Researcher: An arginine on a helix stands out at this site, salt-bridged to the nanobody next to a patch of hydrophobic side chains. It belongs to our target, a MerR family transcriptional regulator from an unclassified Amycolatopsis.

The target sequence is: MADLGNLDDQDYPAFTTGQAAKMLGVQEAFLRSLDTANLVRPHRSEGGHRRYSRRQLTLVVRLREQLDDGHTLAAAARIIGLQDQLTDTQNQLADAENTITDLRAQLDQR

The starting nanobody is: QVQLVETGGGSVQAGDSLTLSCAASERSSKILIMGWYRQVPGKEREPVAALYIKIGRTNYADSVEGRFTISRDNAKNTMYLRMSSLKPEDTAVYYCAADLLTNPRPRWDYWGQGTQVTVSS

Backbone model:
């Protein structure tokens, strides 16, 4: 089967370390260091080779951007974690606001 | 900031060939994946083909494998979809898309406005 369905699965481990490095313009050693630091941990194939998913490549891009801004790796990881928490909180707030709007509309019908 | 413009759509007979083009308005070294989607009215948009720019990998939907070819002219900043042996079920609006792998969008960052392909029996 053609792997086009795997394009929709951001967690499918589609890329070798060499492919990931080439796509992102980074060194393979950099990718391995992120694995060692538990920041980006790819799946392992039967032969022990790393396989990266699209979501993991996106995470590497985000980390690299923070490093390029002059942050340490530890700070980069923390910033990304805080950004994700902020986004999640904002989404929860929006969902709560929609619920309040729906409940108010129901009360107005009474 | 990337604008994508599709051209090359039209009406053809079953068995004919057609080549779609997708031009990016600006060169972007951050475009890592480009692809084609299509949509039949009343159905969800479906993937057709994708090209991983820097590694050269291509992927095709089962329904078009062997008939469609995706390629890119890097000098012109243009992607192509060569469609051969067209069938009436290939009738759809075709969209090109680009993926920069930027945070935290689930798939595609930029989309074209679409071009109609109609295949008559």
């Amino acid at each position: 089967m053609a792997d086009l369905g795997n394009l929709d699965d951001q967690d499918y481990p589609a890329f070798t370390t060499g492919q990931a490095a080439k796509m992102l313009g980074v060194q393979e050693a950099f990718l391995r260091s992120l694995d060692t630091a538990n920041l980006v941990r790819p799946h392992r194939s039967e032969g022990g080779h790393r396989r990266y998913s699209r979501r993991q490549l996106t995470l590497v891009v985000r980390l690299r951007e923070q490093l390029d801004d002059g942050h340490t790796l530890a700070a980069a990881a923390r910033i990304i974690g805080l950004q994700d928490q902020l986004t999640d909180t904002q989404n929860q707030l929006a969902d709560a606001e929609n619920t309040i709007t729906d409940l108010r509309a129901q009360l107005d019908q009474r | 900031q990337v604008q994508l413009v599709e051209t090359g759509g039209g009406s053809v007979q079953a068995g004919d060939s057609l080549t779609l083009s997708c031009a990016a308005s600006e060169r972007s070294s951050k475009i890592l994946i480009m692809g084609w989607y299509r949509q039949v009215p009343g159905k969800e948009r479906e993937p057709v083909a994708a090209l991983y720019i820097k590694i050269g990998r291509t992927n095709y939907a089962d329904s078009v494998e062997g008939r469609f070819t995706i390629s890119r002219d890097n000098a012109k900043n243009t992607m192509y979809l060569r469609m051969s042996s067209l069938k009436p079920e290939d009738t759809a609006v075709y969209y090109c898309a680009a993926d920069l792998l930027t945070n935290p969008r689930p798939r595609w960052d930029y989309w074209g406005q679409g071009t109609q392909v109609t295949v008559s029996s």

How do they meet?

Modeller: Every structure and outcome here is a model's prediction, with nothing measured. Numbering runs sequentially along each chain, without an antibody scheme. The arginine is target Arg54, met by the binder's CDR3 residues Asp99, Leu101 and Arg107. CDR2 covers target Leu4, Leu7, Phe15, Gln19, Lys22 and Met23.

Researcher: What does Leu32→Asn/Leu101→Phe/Asn103→Gly do to the binder?

Modeller: Leu32 in CDR1 grazes target Met23 and Leu24, Leu101 rests against target Arg54 and Leu57, and Asn103 against target Arg62. The variant is a predicted loss. Phe101 spreads over target Met23, Leu24, Leu57, Thr58 and Val61, but Gly103 gives up the packing and binder Tyr52 leaves target Met23. Those costs may outweigh the ring's reach.

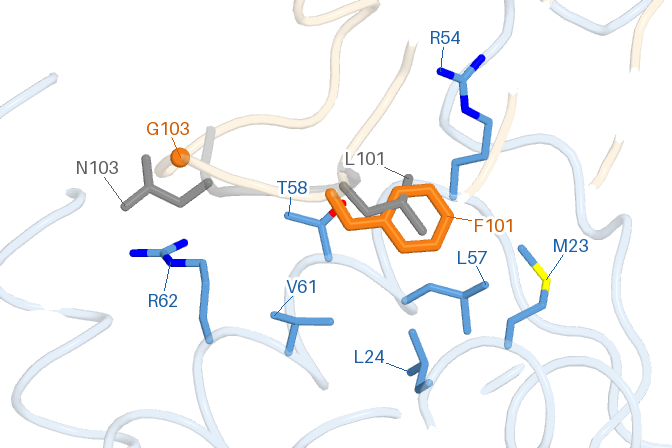
Leu101→Phe/Asn103→Gly near target Leu57, Val61 and Arg62, with old side chains gray, new ones orange and target residues blue. Only one of the repeated predictions is pictured each time, with dashes for its possible hydrogen bonds; the description keeps to bonds found in a majority of the models.

Researcher: And Asn59→Tyr/Leu101→His?

Modeller: Asn59 in CDR2 touches target Leu4, while Leu101 meets target Arg54 and Leu57. This pair is inferior by the score. Tyr59 reaches target Ala2, Asp3, Leu4 and Leu7, but His101 holds no lasting contact, probably being too polar for that spot.

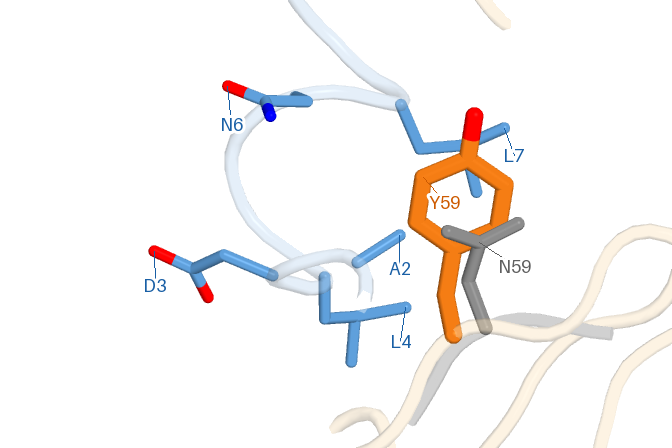
Asn59→Tyr beside target Ala2, Asp3, Leu4 and Leu7.

Researcher: What about Leu32→Tyr/Pro106→Asp?

Modeller: Leu32 only brushes target Met23 and Leu24, and Pro106 in CDR3 has no stable partner. The result is a predicted gain and becomes the running best. Tyr32 lies against target Met23, Leu24 and Val61 and hydrogen-bonds to target Arg64, while Asp106 makes a backbone hydrogen bond to target Arg54. The longer ring plausibly fills space that leucine leaves open, though either mutation could contribute.

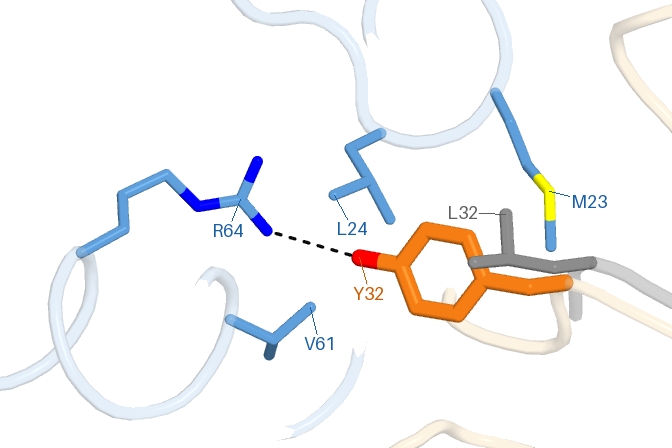
Leu32→Tyr with target Met23, Leu24, Val61 and Arg64.

Researcher: How does Asp99→Gln/Pro104→Arg compare with that?

Modeller: Asp99 forms the salt bridge to target Arg54, and Pro104 has a backbone hydrogen bond with target Arg55. The predicted loss is large. Gln99 still hydrogen-bonds to target Arg54 but cannot pair with its charge, and Arg104 merely skims target Gln10. Removing an acid and adding a base near an arginine probably hurts.

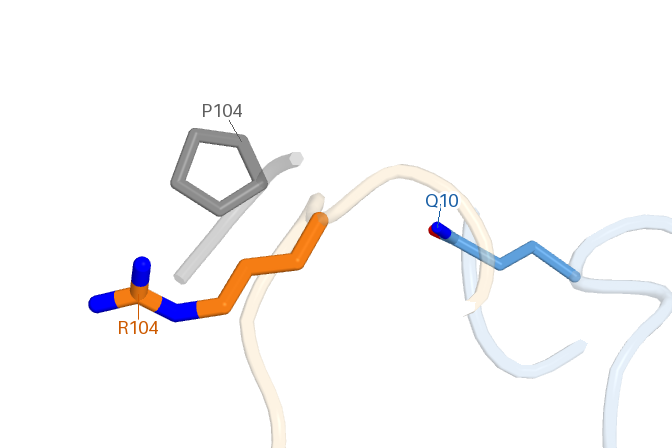
Pro104→Arg near target Gln10, with the old binder overlaid on the new pose.

Researcher: Take Ala50→Thr/Leu101→Ala/Asp109→Asn.

Modeller: Ala50 in CDR2 sits against target Leu7, Leu101 now covers target Arg54, Leu57 and Val61, and Asp109 in CDR3 grazes target Arg54. The variant is far inferior by the score. No reliable complex emerges, so I can only suggest that alanine leaves a hydrophobic gap or that threonine crowds target Leu7.

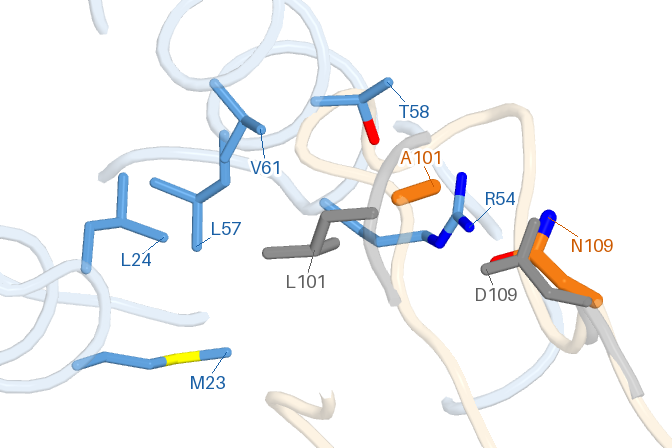
Leu101→Ala/Asp109→Asn overlaid on the earlier pose, near target Arg54, Leu57 and Val61.

Researcher: What happens with Tyr32→Phe/Asn103→Gln?

Modeller: Tyr32 has its hydrophobic contacts and its bond to target Arg64, while Asn103 makes a backbone hydrogen bond to target Arg54. A predicted loss follows. Phe32 keeps the packing but lacks the hydroxyl, and Gln103 only brushes target Arg54 and Thr58. Either missing hydrogen bond could be responsible.

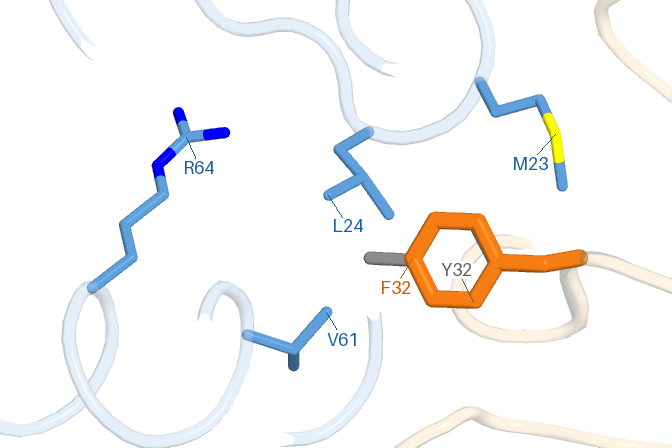
Tyr32→Phe among target Met23, Leu24, Val61 and Arg64.

Researcher: And Leu101→Val/Arg105→Lys, both in CDR3?

Modeller: Leu101 spans target Arg54, Leu57 and Val61. Arg105 has a backbone bond to target Gln10 and a salt bridge to target Asp88. By the score, this is far inferior. Val101 touches target Leu57 and Thr58 instead, and Lys105 keeps only the backbone bond. Both replacements preserve the chemical class but may lack the reach.

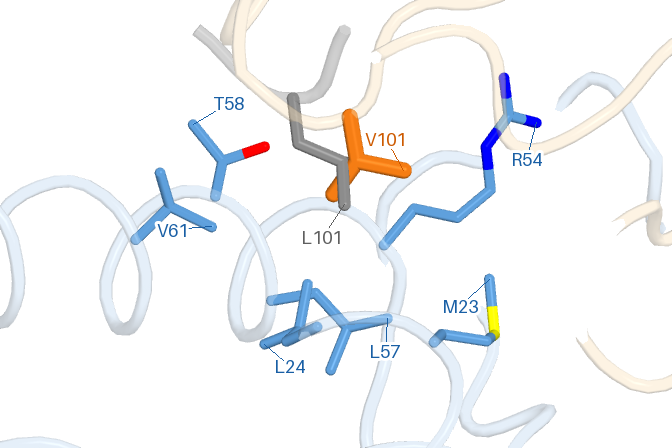
Leu101→Val facing target Arg54, Leu57, Thr58 and Val61.

Researcher: How does Asn59→Ala/Asp99→Arg fare?

Modeller: Asn59 leans on target Leu4, and Asp99 pairs with target Arg54. It brings a large predicted loss, and the binder cannot be placed with confidence. Repulsion between binder Arg99 and target Arg54 is a likely cause, though trimming position 59 may add to it.

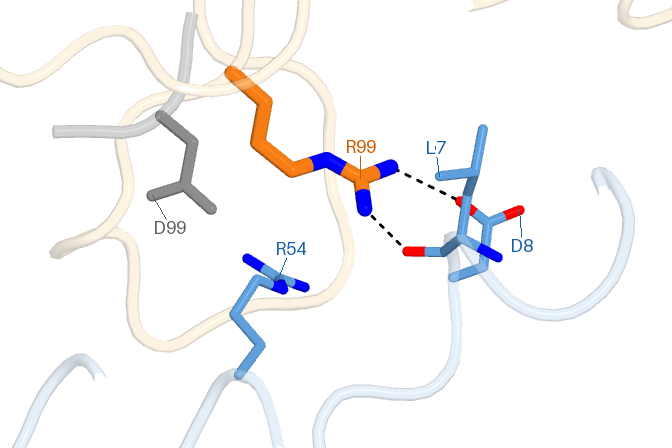
Asp99→Arg near target Leu7, Asp8 and Arg54.

Researcher: What of Ser28→Asn/Ile33→Val/Asp109→Asn?

Modeller: In CDR1, Ser28 has no lasting contact and Ile33 rests on target Met23. Asp109 just reaches target Arg54. The variant is superior by the score and takes over as the running best. Neither new asparagine holds the target, and Val33 only grazes target Met23, so the contacts do not explain the gain.

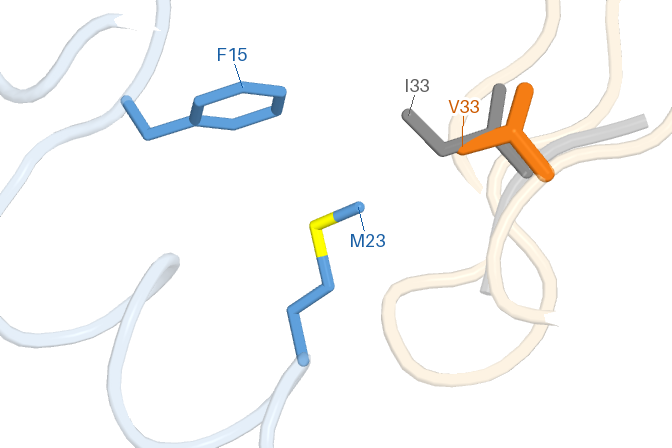
Ile33→Val beside target Phe15 and Met23.

Researcher: From there, what does Thr102→Gln/Trp108→Leu do?

Modeller: In CDR3, Thr102 skims target Thr58, Arg62 and Glu65, and Trp108 lies against target Leu7. This is a predicted loss. Leu108 still meets target Leu7 and Gln102 remains peripheral, but binder Asn59 and Asn103 lose hydrogen bonds. Perhaps the bulky tryptophan helps to position its surroundings.

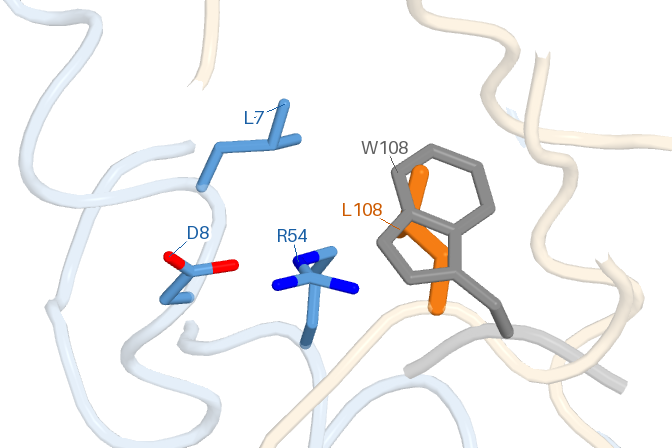
Trp108→Leu with target Leu7, Asp8 and Arg54.

Researcher: And Leu101→Val/Arg107→Lys?

Modeller: Leu101 covers target Arg54, Leu57 and Val61. Arg107 lies against target Leu7 and Arg54, hydrogen-bonding to the former's backbone and through its own backbone to the latter. The variant comes out far inferior by the score. Val101 shifts to target Leu24 and Leu57 and adds backbone bonds, but Lys107 has no stable contact. Lysine probably cannot replace arginine's flat, hydrogen-bonding guanidinium group here.

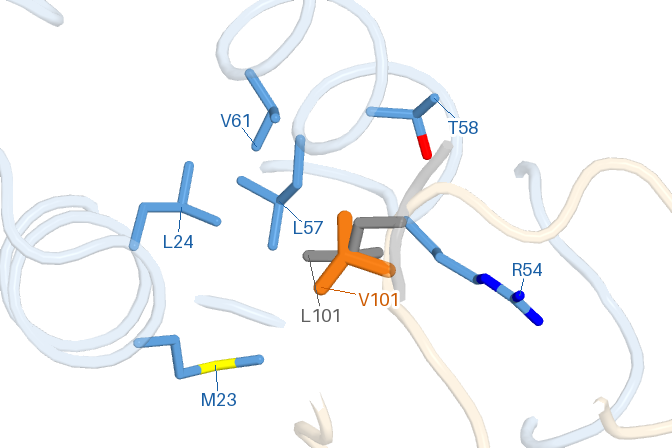
Leu101→Val near target Leu24, Arg54, Leu57 and Thr58.

Researcher: Consider Asn103→Leu/Pro104→Thr.

Modeller: Asn103 has a backbone bond to target Arg54, while Pro104 has one to target Arg55 and touches target Thr58. A predicted gain makes this the running best. Leu103 rests on target Arg62, Thr104 makes a backbone bond to target Gln10, and binder Thr102 takes up the bond to target Arg54. Leucine may suit the aliphatic stem of target Arg62, and removing proline may let the loop resettle.

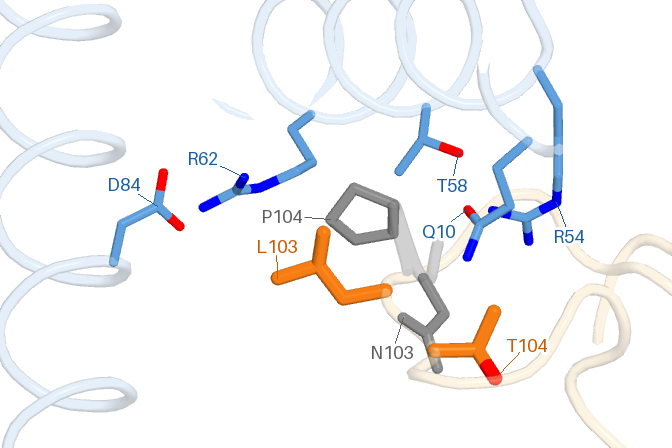
Asn103→Leu/Pro104→Thr near target Gln10, Arg54 and Arg62, with the old binder overlaid on the new pose.

Researcher: What about Val33→Leu/Ile55→Val/Asn109→Asp?

Modeller: Val33 brushes target Met23, Ile55 in CDR2 covers target Gln19, Lys22 and Met23, and Asn109 now hydrogen-bonds to target Arg54. The outcome is a large predicted loss, with no trustworthy arrangement to inspect. Shortening Ile55 might loosen its fit on the helix, but the three effects cannot be separated.

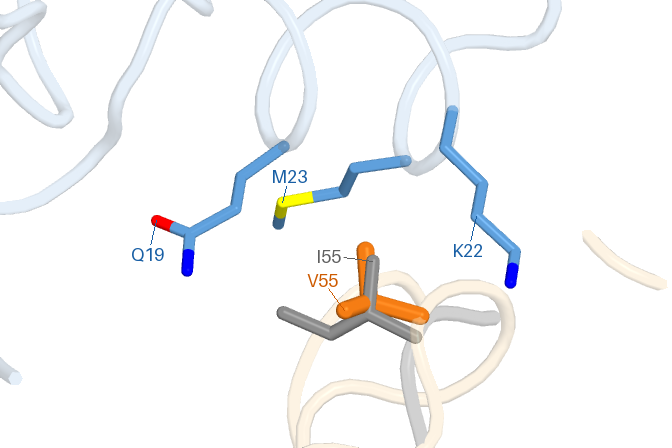
Ile55→Val beside target Gln19, Lys22 and Met23.

Researcher: And Tyr52→Pro/Trp108→Phe?

Modeller: Tyr52 in CDR2 meets target Phe15, and Trp108 meets target Leu7. By the score, the pair is far inferior. The model settles on no dependable complex. Proline removes an aromatic contact and could distort CDR2, while phenylalanine offers less surface than tryptophan.

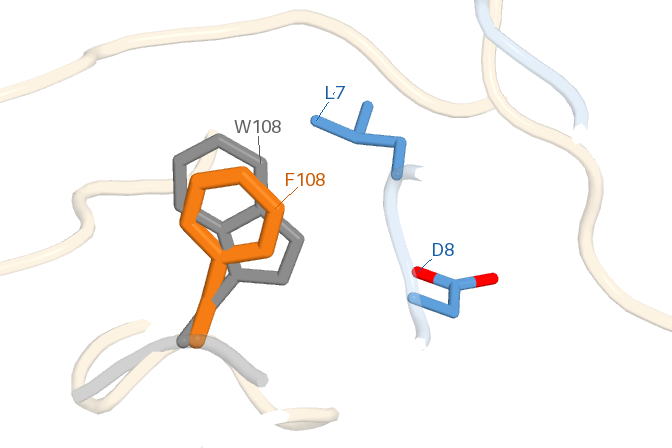
Trp108→Phe overlaid on the earlier pose, beside target Leu7 and Asp8.

Researcher: How does Leu100→Thr/Arg107→Gly turn out?

Modeller: Leu100 has no regular partner, whereas Arg107 engages target Leu7, Asp8 and Arg54. It gives a large predicted loss. Thr100 stays out of contact, Gly107 retains only the backbone bond to target Arg54, and binder Thr102, Asp106 and Asn109 lose hydrogen bonds. This suggests that the Arg107 side chain also organizes the loop.

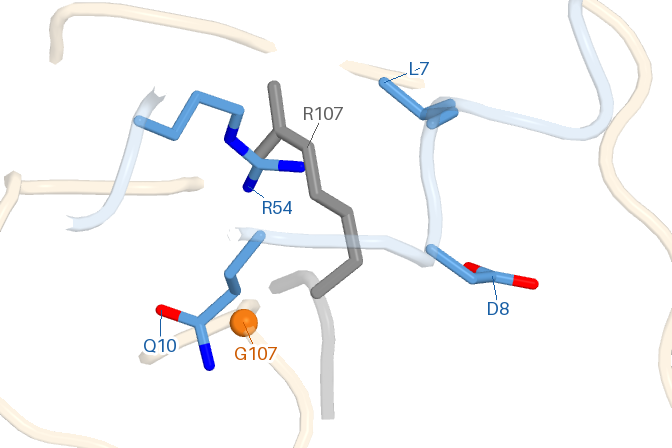
Arg107→Gly among target Leu7, Asp8, Gln10 and Arg54.

Researcher: What follows from Tyr32→Arg/Asp106→Gln?

Modeller: Tyr32 now sits on target Met23 and Leu24, and Asp106 has a backbone bond to target Gln10. The variant is far inferior by the score, and its placement is uncertain. A charge on that hydrophobic patch is probably costly, and losing an acid near the target's arginines may be too.

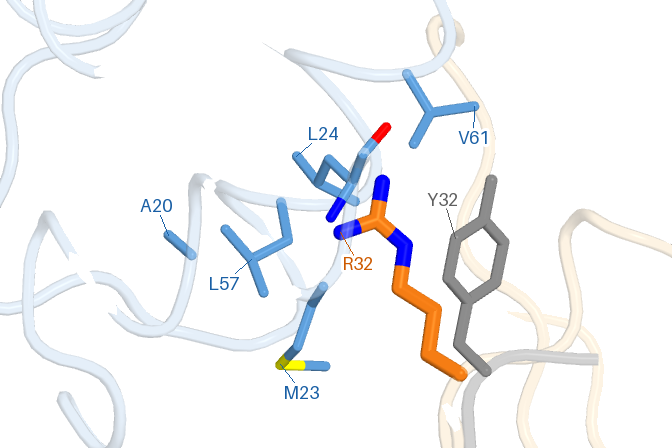
Tyr32→Arg overlaid on the earlier pose, near target Met23, Leu24 and Val61.

Researcher: And Leu101→Ile/Arg107→Phe?

Modeller: Leu101 touches target Arg54, Leu57 and Val61, and Arg107 holds target Leu7, Asp8 and Arg54. Here the predicted loss is large. Ile101 adds target Leu24 and Thr58, and Phe107 lies against target Asp8, Gln10 and Arg54. However, the hydrogen bonds from binder positions 102, 104, 106 and 107 disappear, and the new contacts apparently cannot compensate.

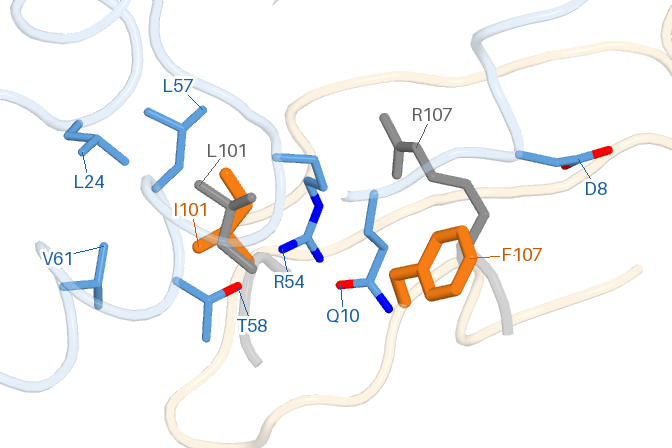
Leu101→Ile/Arg107→Phe with target Asp8, Gln10, Arg54 and Leu57.

Researcher: What does Tyr32→Leu/Tyr52→Phe/Ile55→Val give?

Modeller: Tyr32 covers target Met23 and Leu24, Tyr52 meets target Phe15, and Ile55 lies along target Gln19, Lys22 and Met23. It is far inferior by the score. There is no reliable pose to interpret, but trimming three side chains around the same helix may leave the fit too loose.

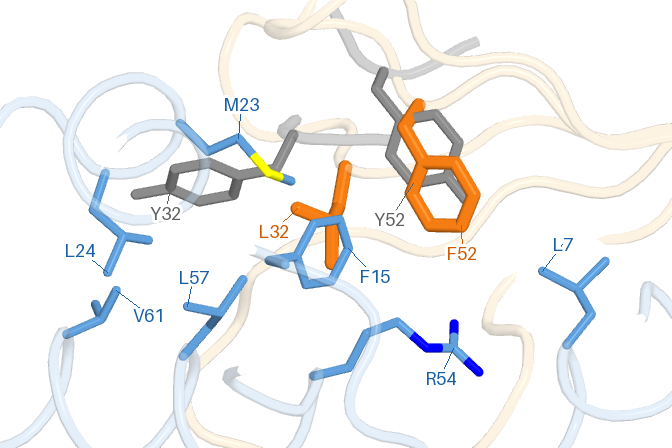
Tyr32→Leu/Tyr52→Phe near target Phe15, Met23 and Leu24.

Researcher: Which design is best overall?

Modeller: The one carrying Leu32→Tyr/Pro106→Asp, Ser28→Asn/Ile33→Val/Asp109→Asn and Asn103→Leu/Pro104→Thr. It is far superior to the start by the score, with a confidently predicted interface.

Its sequence is: QVQLVETGGGSVQAGDSLTLSCAASERNSKIYVMGWYRQVPGKEREPVAALYIKIGRTNYADSVEGRFTISRDNAKNTMYLRMSSLKPEDTAVYYCAADLLTLTRDRWNYWGQGTQVTVSS

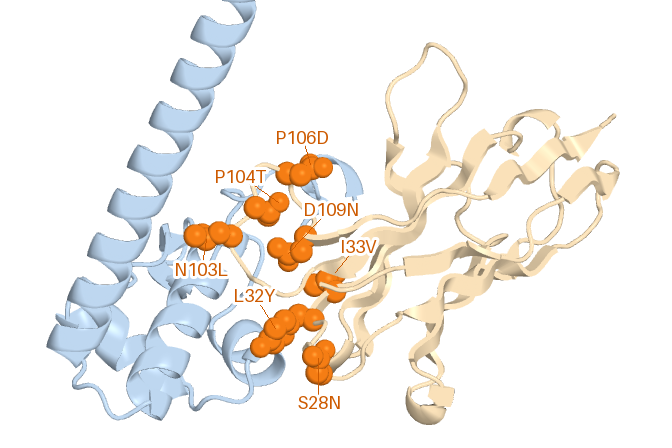
The whole final complex, with the target pale blue, the binder pale orange and side chains that differ from the start as orange spheres.

Researcher: So what does this target want from a binder?

Modeller: The predictions favor a CDR3 that surrounds target Arg54, with an acid at binder position 99, leucine at 101 reaching target Leu57 and Val61, and arginine at 107 linking to target Leu7 and Asp8. Binder Leu103 and Thr104 suit a loop that rests on target Arg62 and makes backbone bonds to target Gln10.

They also favor full hydrophobic coverage: binder Tyr32 on target Met23 and Leu24, Tyr52 on target Phe15, Ile55 along the adjoining helix, and Ala50 and Trp108 on target Leu7. Framework residues Tyr37 and Pro47 help cover the target's N-terminal stretch.

No mutation appears alone, so each preference is an inference. The predictions argue against positive charge at binder positions 32 and 99, proline at 52, a shorter side chain at 55, and replacing Leu101 or Arg107, even with close chemical relatives.